User: How can a small helical binder fit a surface where exposed aromatic rings lie among lysines and arginines, so that oily and charged groups need partners side by side? The target is the G/T mismatch repair endonuclease protein.

Target sequence: MDIKSKEQRSENMSRIRSTNTKPEQKLFELLDEIDLPYEKHYKATGRPDAVILENKTAIFVDGEFWHGKDFPKWKNNISEFWFKKIRDNIIRDRKVNRTLKSEGWFVVRIWGKSIIKNPEKSKKKILKSYNNRS

Starting minibinder: QSKLSEKEQKELHKKREKAYKQFQKSLKKAGDDNIPGRLAAINAFTDAMLANGVDEDEMFLDMMEAVDND

Structure prediction before any mutation:
């Protein structure tokens, strides 16, 4: 742990994404209810939380803070350390979306609090994406 | 400067743990929709951890755990 450079360690920590979180588990519950075959934590660009391989739908459940929901509204009210982390995540998310789309994936991003608070809306978003690909 | 003694490491761990628990309480009190309250909690935690000399990567891990489990 302590043998890595600070930059390497910070990058590794950014890549230590949330697995087995409440929103992620809720996503899997919704996919089970829909009864669509899916793969968890699929190894594709950006490492989607789930994929539906049949029609190449990549699904991400994003934590609001880490992925910068409403970032322009609050970016000046947080330390420079976190500002840079969140900004970089937003930039990375945009690049991931473009790359996945260029590889033939449909990309669905769902806010973590949204899937908890309004799971039916999130389920409809997944189903709409899947049905449009078919 | 010399490495931290065992006593100093134990004291740092206690301060870090105390700051983390206070952070969890502050996030829970603010709730999901109180953006200013959540940002204040994040800033206070950041200040406390830096004042205690906690490494930025360790602070990042603690922040991720608290925010993701809130």
């Amino acid at each position: 742990m302590d043998i890595k450079s600070k930059e390497q360690r910070s990058e590794n920590m950014s890549r230590i994404r949330s697995t087995n979180t409440k929103p992620e588990q809720k996503l899997f519950e919704l996919l089970d209810e829909i009864d669509l075959p899916y793969e968890k934590h699929y190894k594709a660009t950006g490492r989607p939380d789930a994929v539906i391989l049949e029609n190449k739908t990549a699904i991400f459940v994003d934590g609001e803070f880490w992925h910068g929901k409403d970032f322009p509204k609050w970016k000046n009210n947080i330390s420079e350390f976190w500002f840079k982390k969140i900004r970089d995540n937003i930039i990375r998310d945009r690049k991931v979306n473009r790359t996945l789309k260029s590889e033939g994936w449909f990309v669905v991003r769902i806010w973590g609090k949204s899937i908890i608070k309004n799971p039916e809306k999130s389920k409809k978003k997944i189903l709409k994406s899947y049905n449009n690909r078919s | 400067q010399s490495k931290l003694s065992e006593k100093e490491q134990k004291e740092l761990h206690k301060k870090r743990e105390k700051a983390y628990k206070q952070f969890q309480k502050s996030l829970k009190k603010a709730g999901d929709d109180n953006i200013p309250g959540r940002l204040a909690a994040i800033n206070a935690f950041t200040d406390a951890m830096l004042a205690n000399g906690v490494d930025e990567d360790e602070m990042f891990l603690d922040m991720m755990e608290a925010v993701d489990n809130d």

Expert: At the start, the binder's second helix lies against target Phe65, Trp74 and Ile78, and its third against target Met13, Trp66, Phe81 and Trp82. All structures and binding outcomes here are computational estimates, not measurements. Each variant is compared with the parent sequence, meaning the best binder so far.

User: What do N43L and M64S do together?

Expert: They are predicted to impair binding. In the parent sequence, Asn43 hydrogen-bonds to the backbone of target Asn77 and Ser79, while Met64 rests on target Arg17 and Trp66. Leucine's side chain cannot form those bonds and serine has little reach, but the variant has no reliable pose, and neither edit can be singled out.

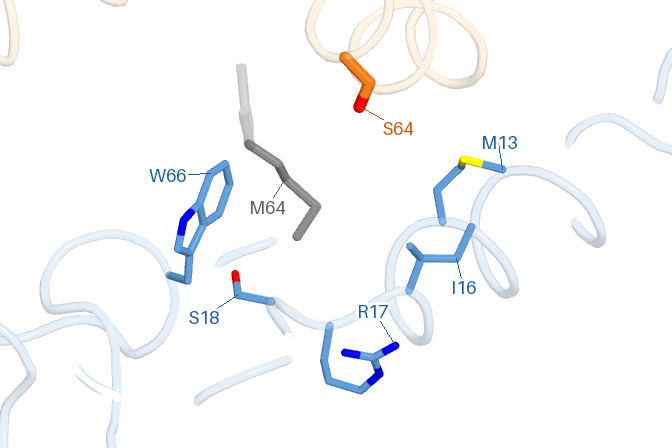
M64S is overlaid on the parent pose near target Arg17 and Trp66, with the old side chain gray, the new one orange and target residues blue. Dashes in these pictures mark polar contacts in a single prediction; the description keeps to bonds found in a majority of the models.

User: What about T46V, in the second helix?

Expert: It is predicted to destabilize the complex. Binder Thr46 hydrogen-bonds to target Trp82. Valine is similar in shape but lacks the hydroxyl, so losing that bond is the likely cause, though the variant cannot be placed with confidence.

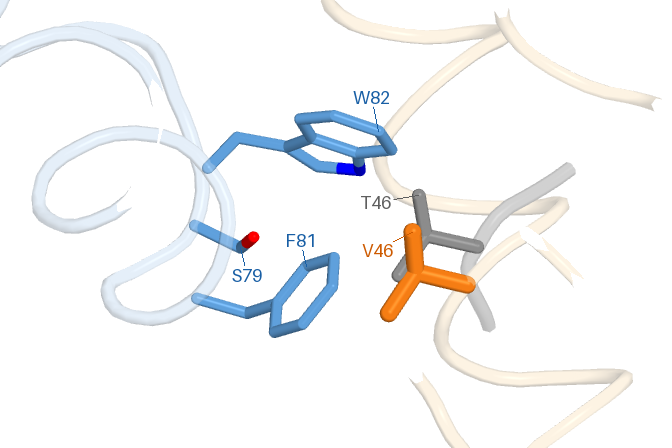
T46V is shown with target Ser79, Phe81 and Trp82.

User: And M64Q, in the third helix?

Expert: This edit is predicted to improve binding greatly, and it enters the parent sequence. Binder Gln64 keeps methionine's contact with target Trp66 but leaves target Arg17. An amide may suit this partly polar spot better, although the contacts don't explain so large a gain.

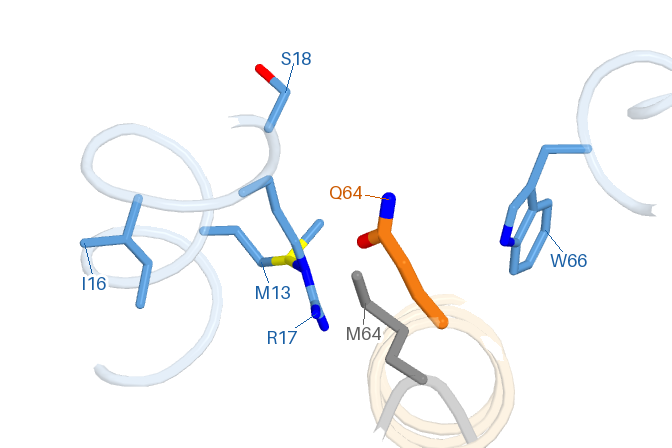
M64Q is shown with target Met13, Arg17 and Trp66.

User: How does L61R fare?

Expert: It is predicted to destabilize the complex severely. Binder Leu61 lies against target Arg9 and Met13, whereas arginine finds no lasting partner. The binder shifts, and its Glu58 loses a salt bridge to target Arg9. Repulsion between the arginines is a plausible cause.

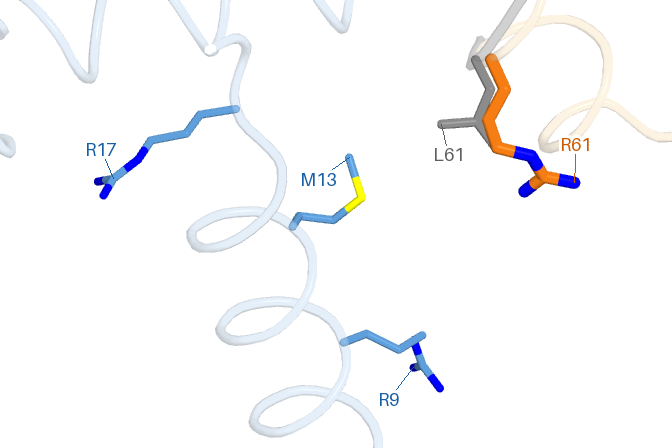
L61R is shown with target Arg9, Met13 and Arg17.

User: What happens with F60I?

Expert: Binding is predicted to improve, so the edit is kept. Binder Phe60 touches target Trp66, Trp82 and Lys85; isoleucine meets target Phe81 and Trp82. Binder Ile42 also gains target Trp82, and binder Asn43 gains target Ile78, suggesting that the smaller side chain lets the second helix settle closer.

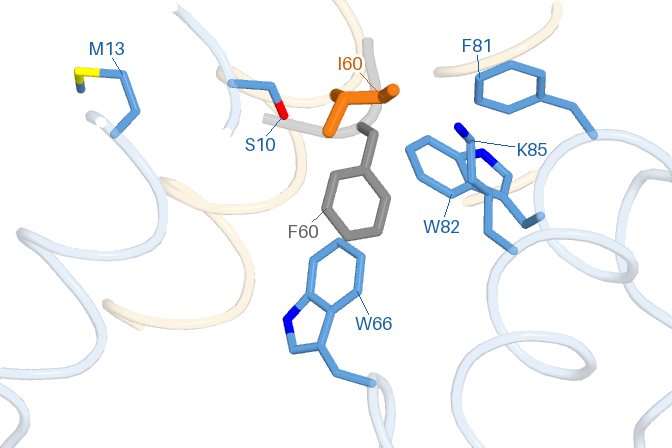
F60I is shown with target Trp66, Phe81, Trp82 and Lys85.

User: Suppose K28E, I60F and Q64K are combined?

Expert: Together they are predicted to impair binding sharply. Binder position 28 has no stable target contact either way, Phe60 resumes its former contacts, and Lys64 touches target Trp66 as glutamine does. Undoing F60I probably costs something, as may a lysine near target Arg17, but their shares cannot be separated.

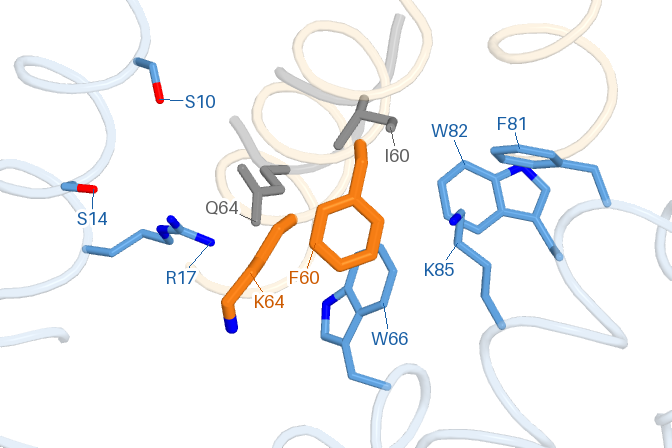
I60F and Q64K are shown with target Arg17, Trp66, Trp82 and Lys85.

User: What does L39F do in the second helix?

Expert: It is predicted to destabilize the complex greatly. Phenylalanine retains leucine's contacts with target Trp74 and Ile78 and adds target Phe65. However, binder Ile35 comes off target Trp74, and binder Asp32 no longer rests against target Lys113. The bulky ring may be wedging its neighbours away.

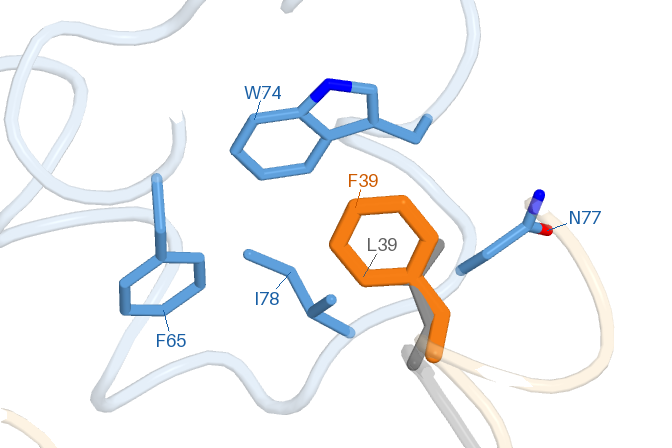
L39F is shown with target Phe65, Trp74 and Ile78.

User: How about D62Y with Q64N?

Expert: The pair is predicted to stabilize the complex, and both edits carry forward. Binder Asn64 stays against target Trp66 and adds a hydrogen bond to it, while binder Asp68 loses its own. In the shifted pose, binder Asp55 forms a salt bridge with target Arg9, and binder Ile60 trades target Trp82 for Lys85. Neither residue at binder position 62 steadily touches the target, but a contribution from tyrosine cannot be excluded.

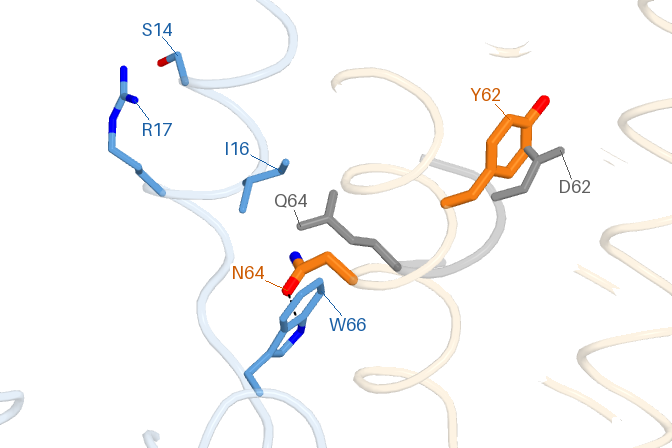
Q64N and D62Y are shown with target Ile16, Arg17 and Trp66.

User: And M63V?

Expert: Binding is predicted to be badly impaired. Binder Met63 spans target Phe65, Trp66 and Trp82, but valine misses Trp66. The pose moves, binder Met59 leaves target Phe81, and binder Asn64 loses its hydrogen bond. Bridging these rings seems to take a long, flexible side chain.

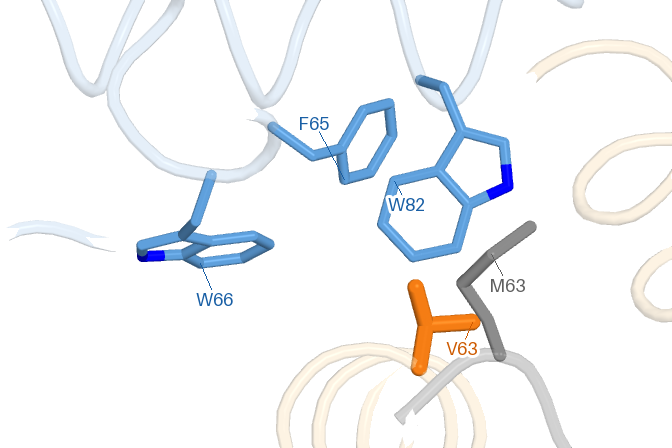
M63V is shown with target Phe65, Trp66 and Trp82.

User: What is the effect of T46K?

Expert: It is predicted to destabilize the complex strongly. Binder Thr46 both leans on and hydrogen-bonds to target Trp82. No dependable pose emerges for lysine, but this result and valine's suggest that the position needs something both small and polar.

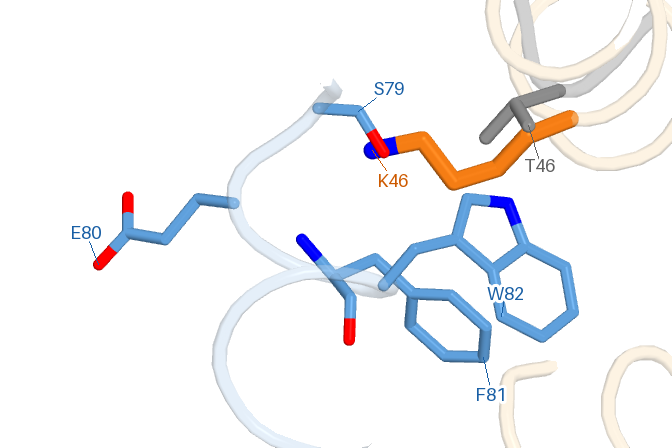
T46K is overlaid on the parent pose near target Ser79, Glu80, Phe81 and Trp82.

User: What about K3Y, L39V and V67M together?

Expert: They are predicted to improve binding, and all join the parent sequence. Binder Val39 keeps target Trp74 and Ile78 and adds Asn77, while binder Ile35 and Asn43 gain packing against target Lys73 and Ser79, respectively. Binder Met67 retains target Phe65 but gives up Trp66, and binder position 3 has no steady partner before or after. A smaller residue at 39 may seat the helix better, though no edit is isolated here.

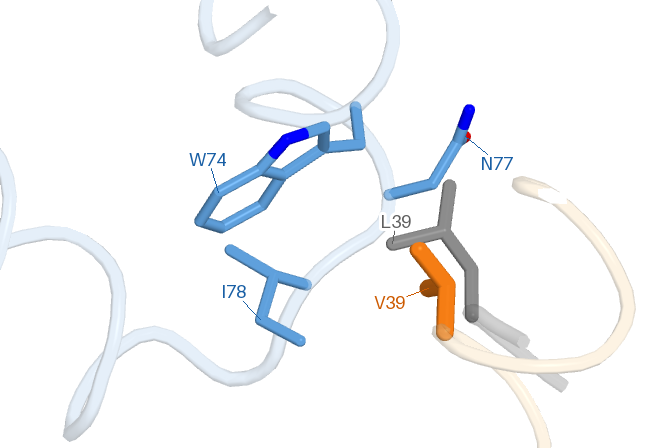
L39V is shown with target Trp74, Asn77 and Ile78.

User: How does E65D compare?

Expert: Predicted binding is essentially unchanged, so the parent sequence stays. Binder Glu65 has no consistent partner, while aspartate touches target Ile16 in a shifted pose, apparently to no net benefit.

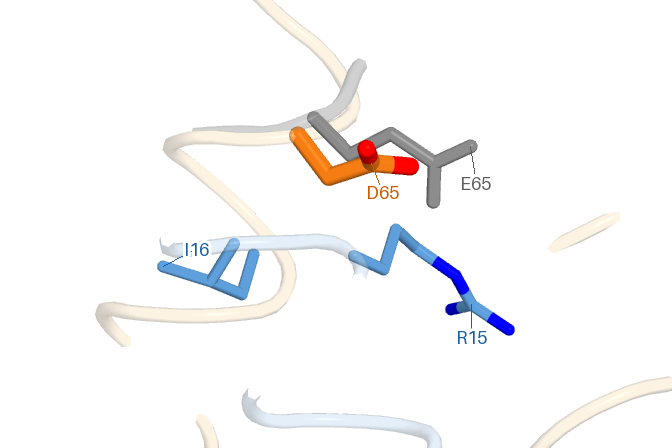
E65D is shown with target Arg15 and Ile16.

User: And L61D?

Expert: The complex is predicted to be about as stable, and the edit is not kept. Aspartate touches target Met13 as leucine does, and the pose shifts, bringing binder Ile60 against target Trp66. Tolerance of an acid suggests that arginine's problem is its positive charge or length, although the parent sequence now differs.

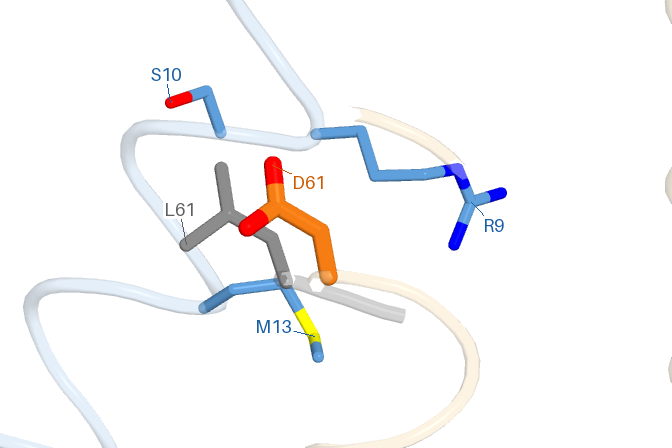
L61D is shown with target Arg9, Ser10 and Met13.

User: What do D55N and E58K do?

Expert: They leave predicted binding about level and are not adopted. Binder Asp55, in a loop, only grazes target Arg9 in this parent sequence, and asparagine has no regular contact. Binder position 58 has none either way. The pose shifts, but neither acid appears to be carrying the interface.

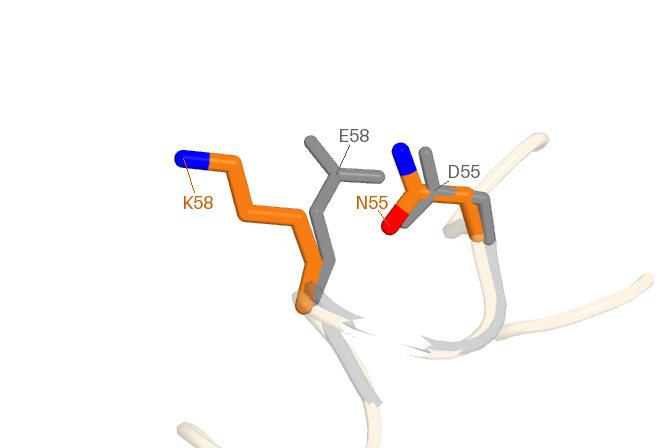
D55N and E58K are shown with the parent binder overlaid on the new pose.

User: What about L61V?

Expert: No appreciable change in binding is predicted, so leucine stays. Valine keeps target Met13 and adds target Asn12, Arg15 and Ile16, a reminder that touching more residues need not stabilize a complex.

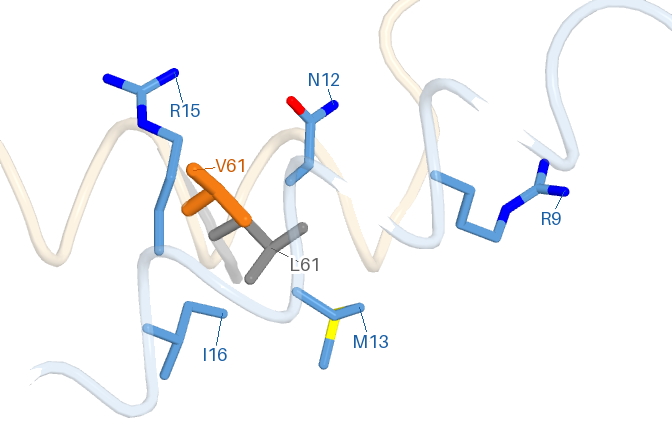
L61V is shown with target Asn12, Met13, Arg15 and Ile16.

User: How do V39Q and N43T fare?

Expert: This variant is predicted to impair binding. Of valine's partners, binder Gln39 keeps only target Trp74. Binder Thr43 merely brushes target Asn77, losing asparagine's hydrogen bonds to the target backbone. Binder Ile42 also leaves target Trp82, and binder Glu56 loses its salt bridge to target Lys85. Either edit could be loosening the second helix.

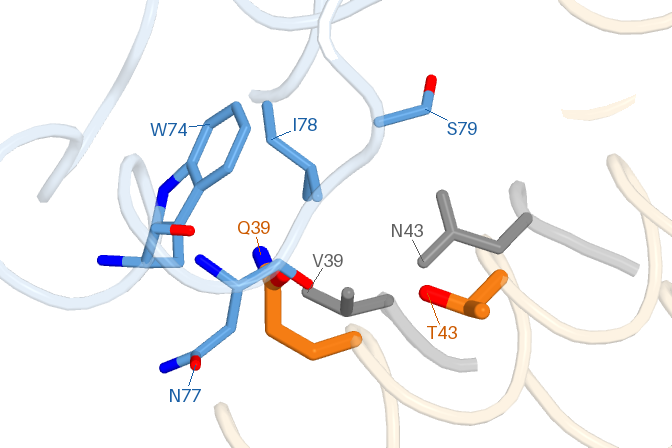
V39Q and N43T are shown with target Trp74, Asn77, Ile78 and Ser79.

User: And I35K?

Expert: Predicted stability is much the same, and the parent sequence stands. Binder Ile35 rests on target Lys73 and Trp74, while lysine only skims target Lys69, Asp70 and Trp74. Close packing here seems dispensable, so its loss alone is unlikely to explain the L39F result.

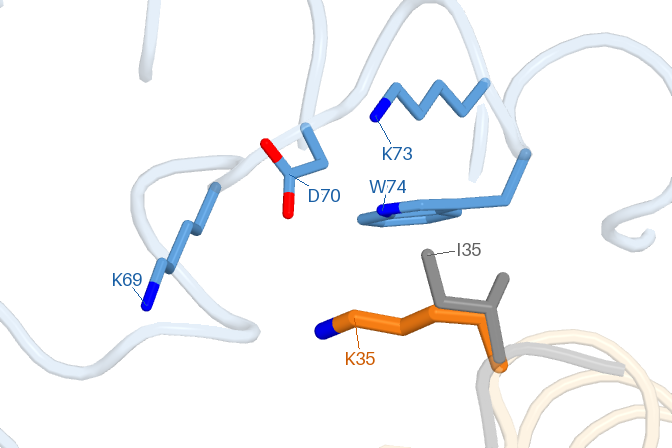
I35K is shown with target Lys69, Asp70, Lys73 and Trp74.

User: Which design ranks best overall?

Expert: The one carrying K3Y, L39V, F60I, D62Y, M64N and V67M, which together are predicted to improve binding greatly over the start, with a confidently modelled interface.

Its sequence is: QSYLSEKEQKELHKKREKAYKQFQKSLKKAGDDNIPGRVAAINAFTDAMLANGVDEDEMILYMNEAMDND

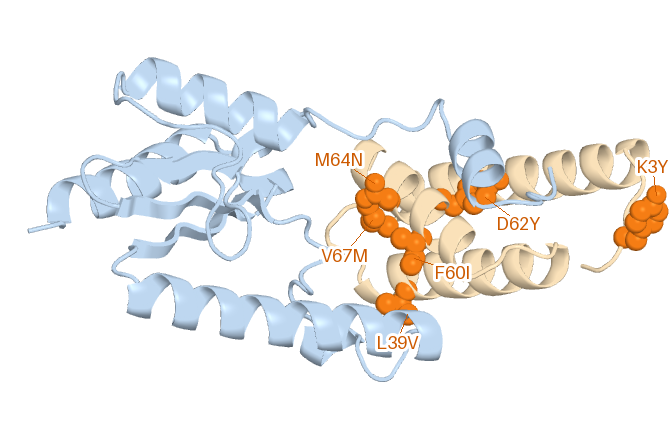
The whole complex is shown with the target pale blue, the binder pale orange and side chains that differ from the start as orange spheres.

User: So what does this target want from a binder?

Expert: The predictions favor aliphatic side chains fitted to the target's aromatic rings: a long Met63 across target Phe65, Trp66 and Trp82, and compact residues at binder positions 60 and probably 39. Binder Ile42 and Met59 extend that surface, and binder Asp32, Glu56 and Asp70 pair with target lysines, though none of these is varied.

They also favor well-placed polar groups: binder Thr46 bonding to target Trp82, an amide at binder position 64 beside target Trp66, and probably binder Asn43 against the target backbone. Binder positions 35, 55, 58 and 65 tolerate the edits tried, and 61 accepts valine or aspartate. The predictions argue against phenylalanine at 39 or 60, arginine at 61, shortening Met63 to valine, and giving up the hydroxyl of Thr46.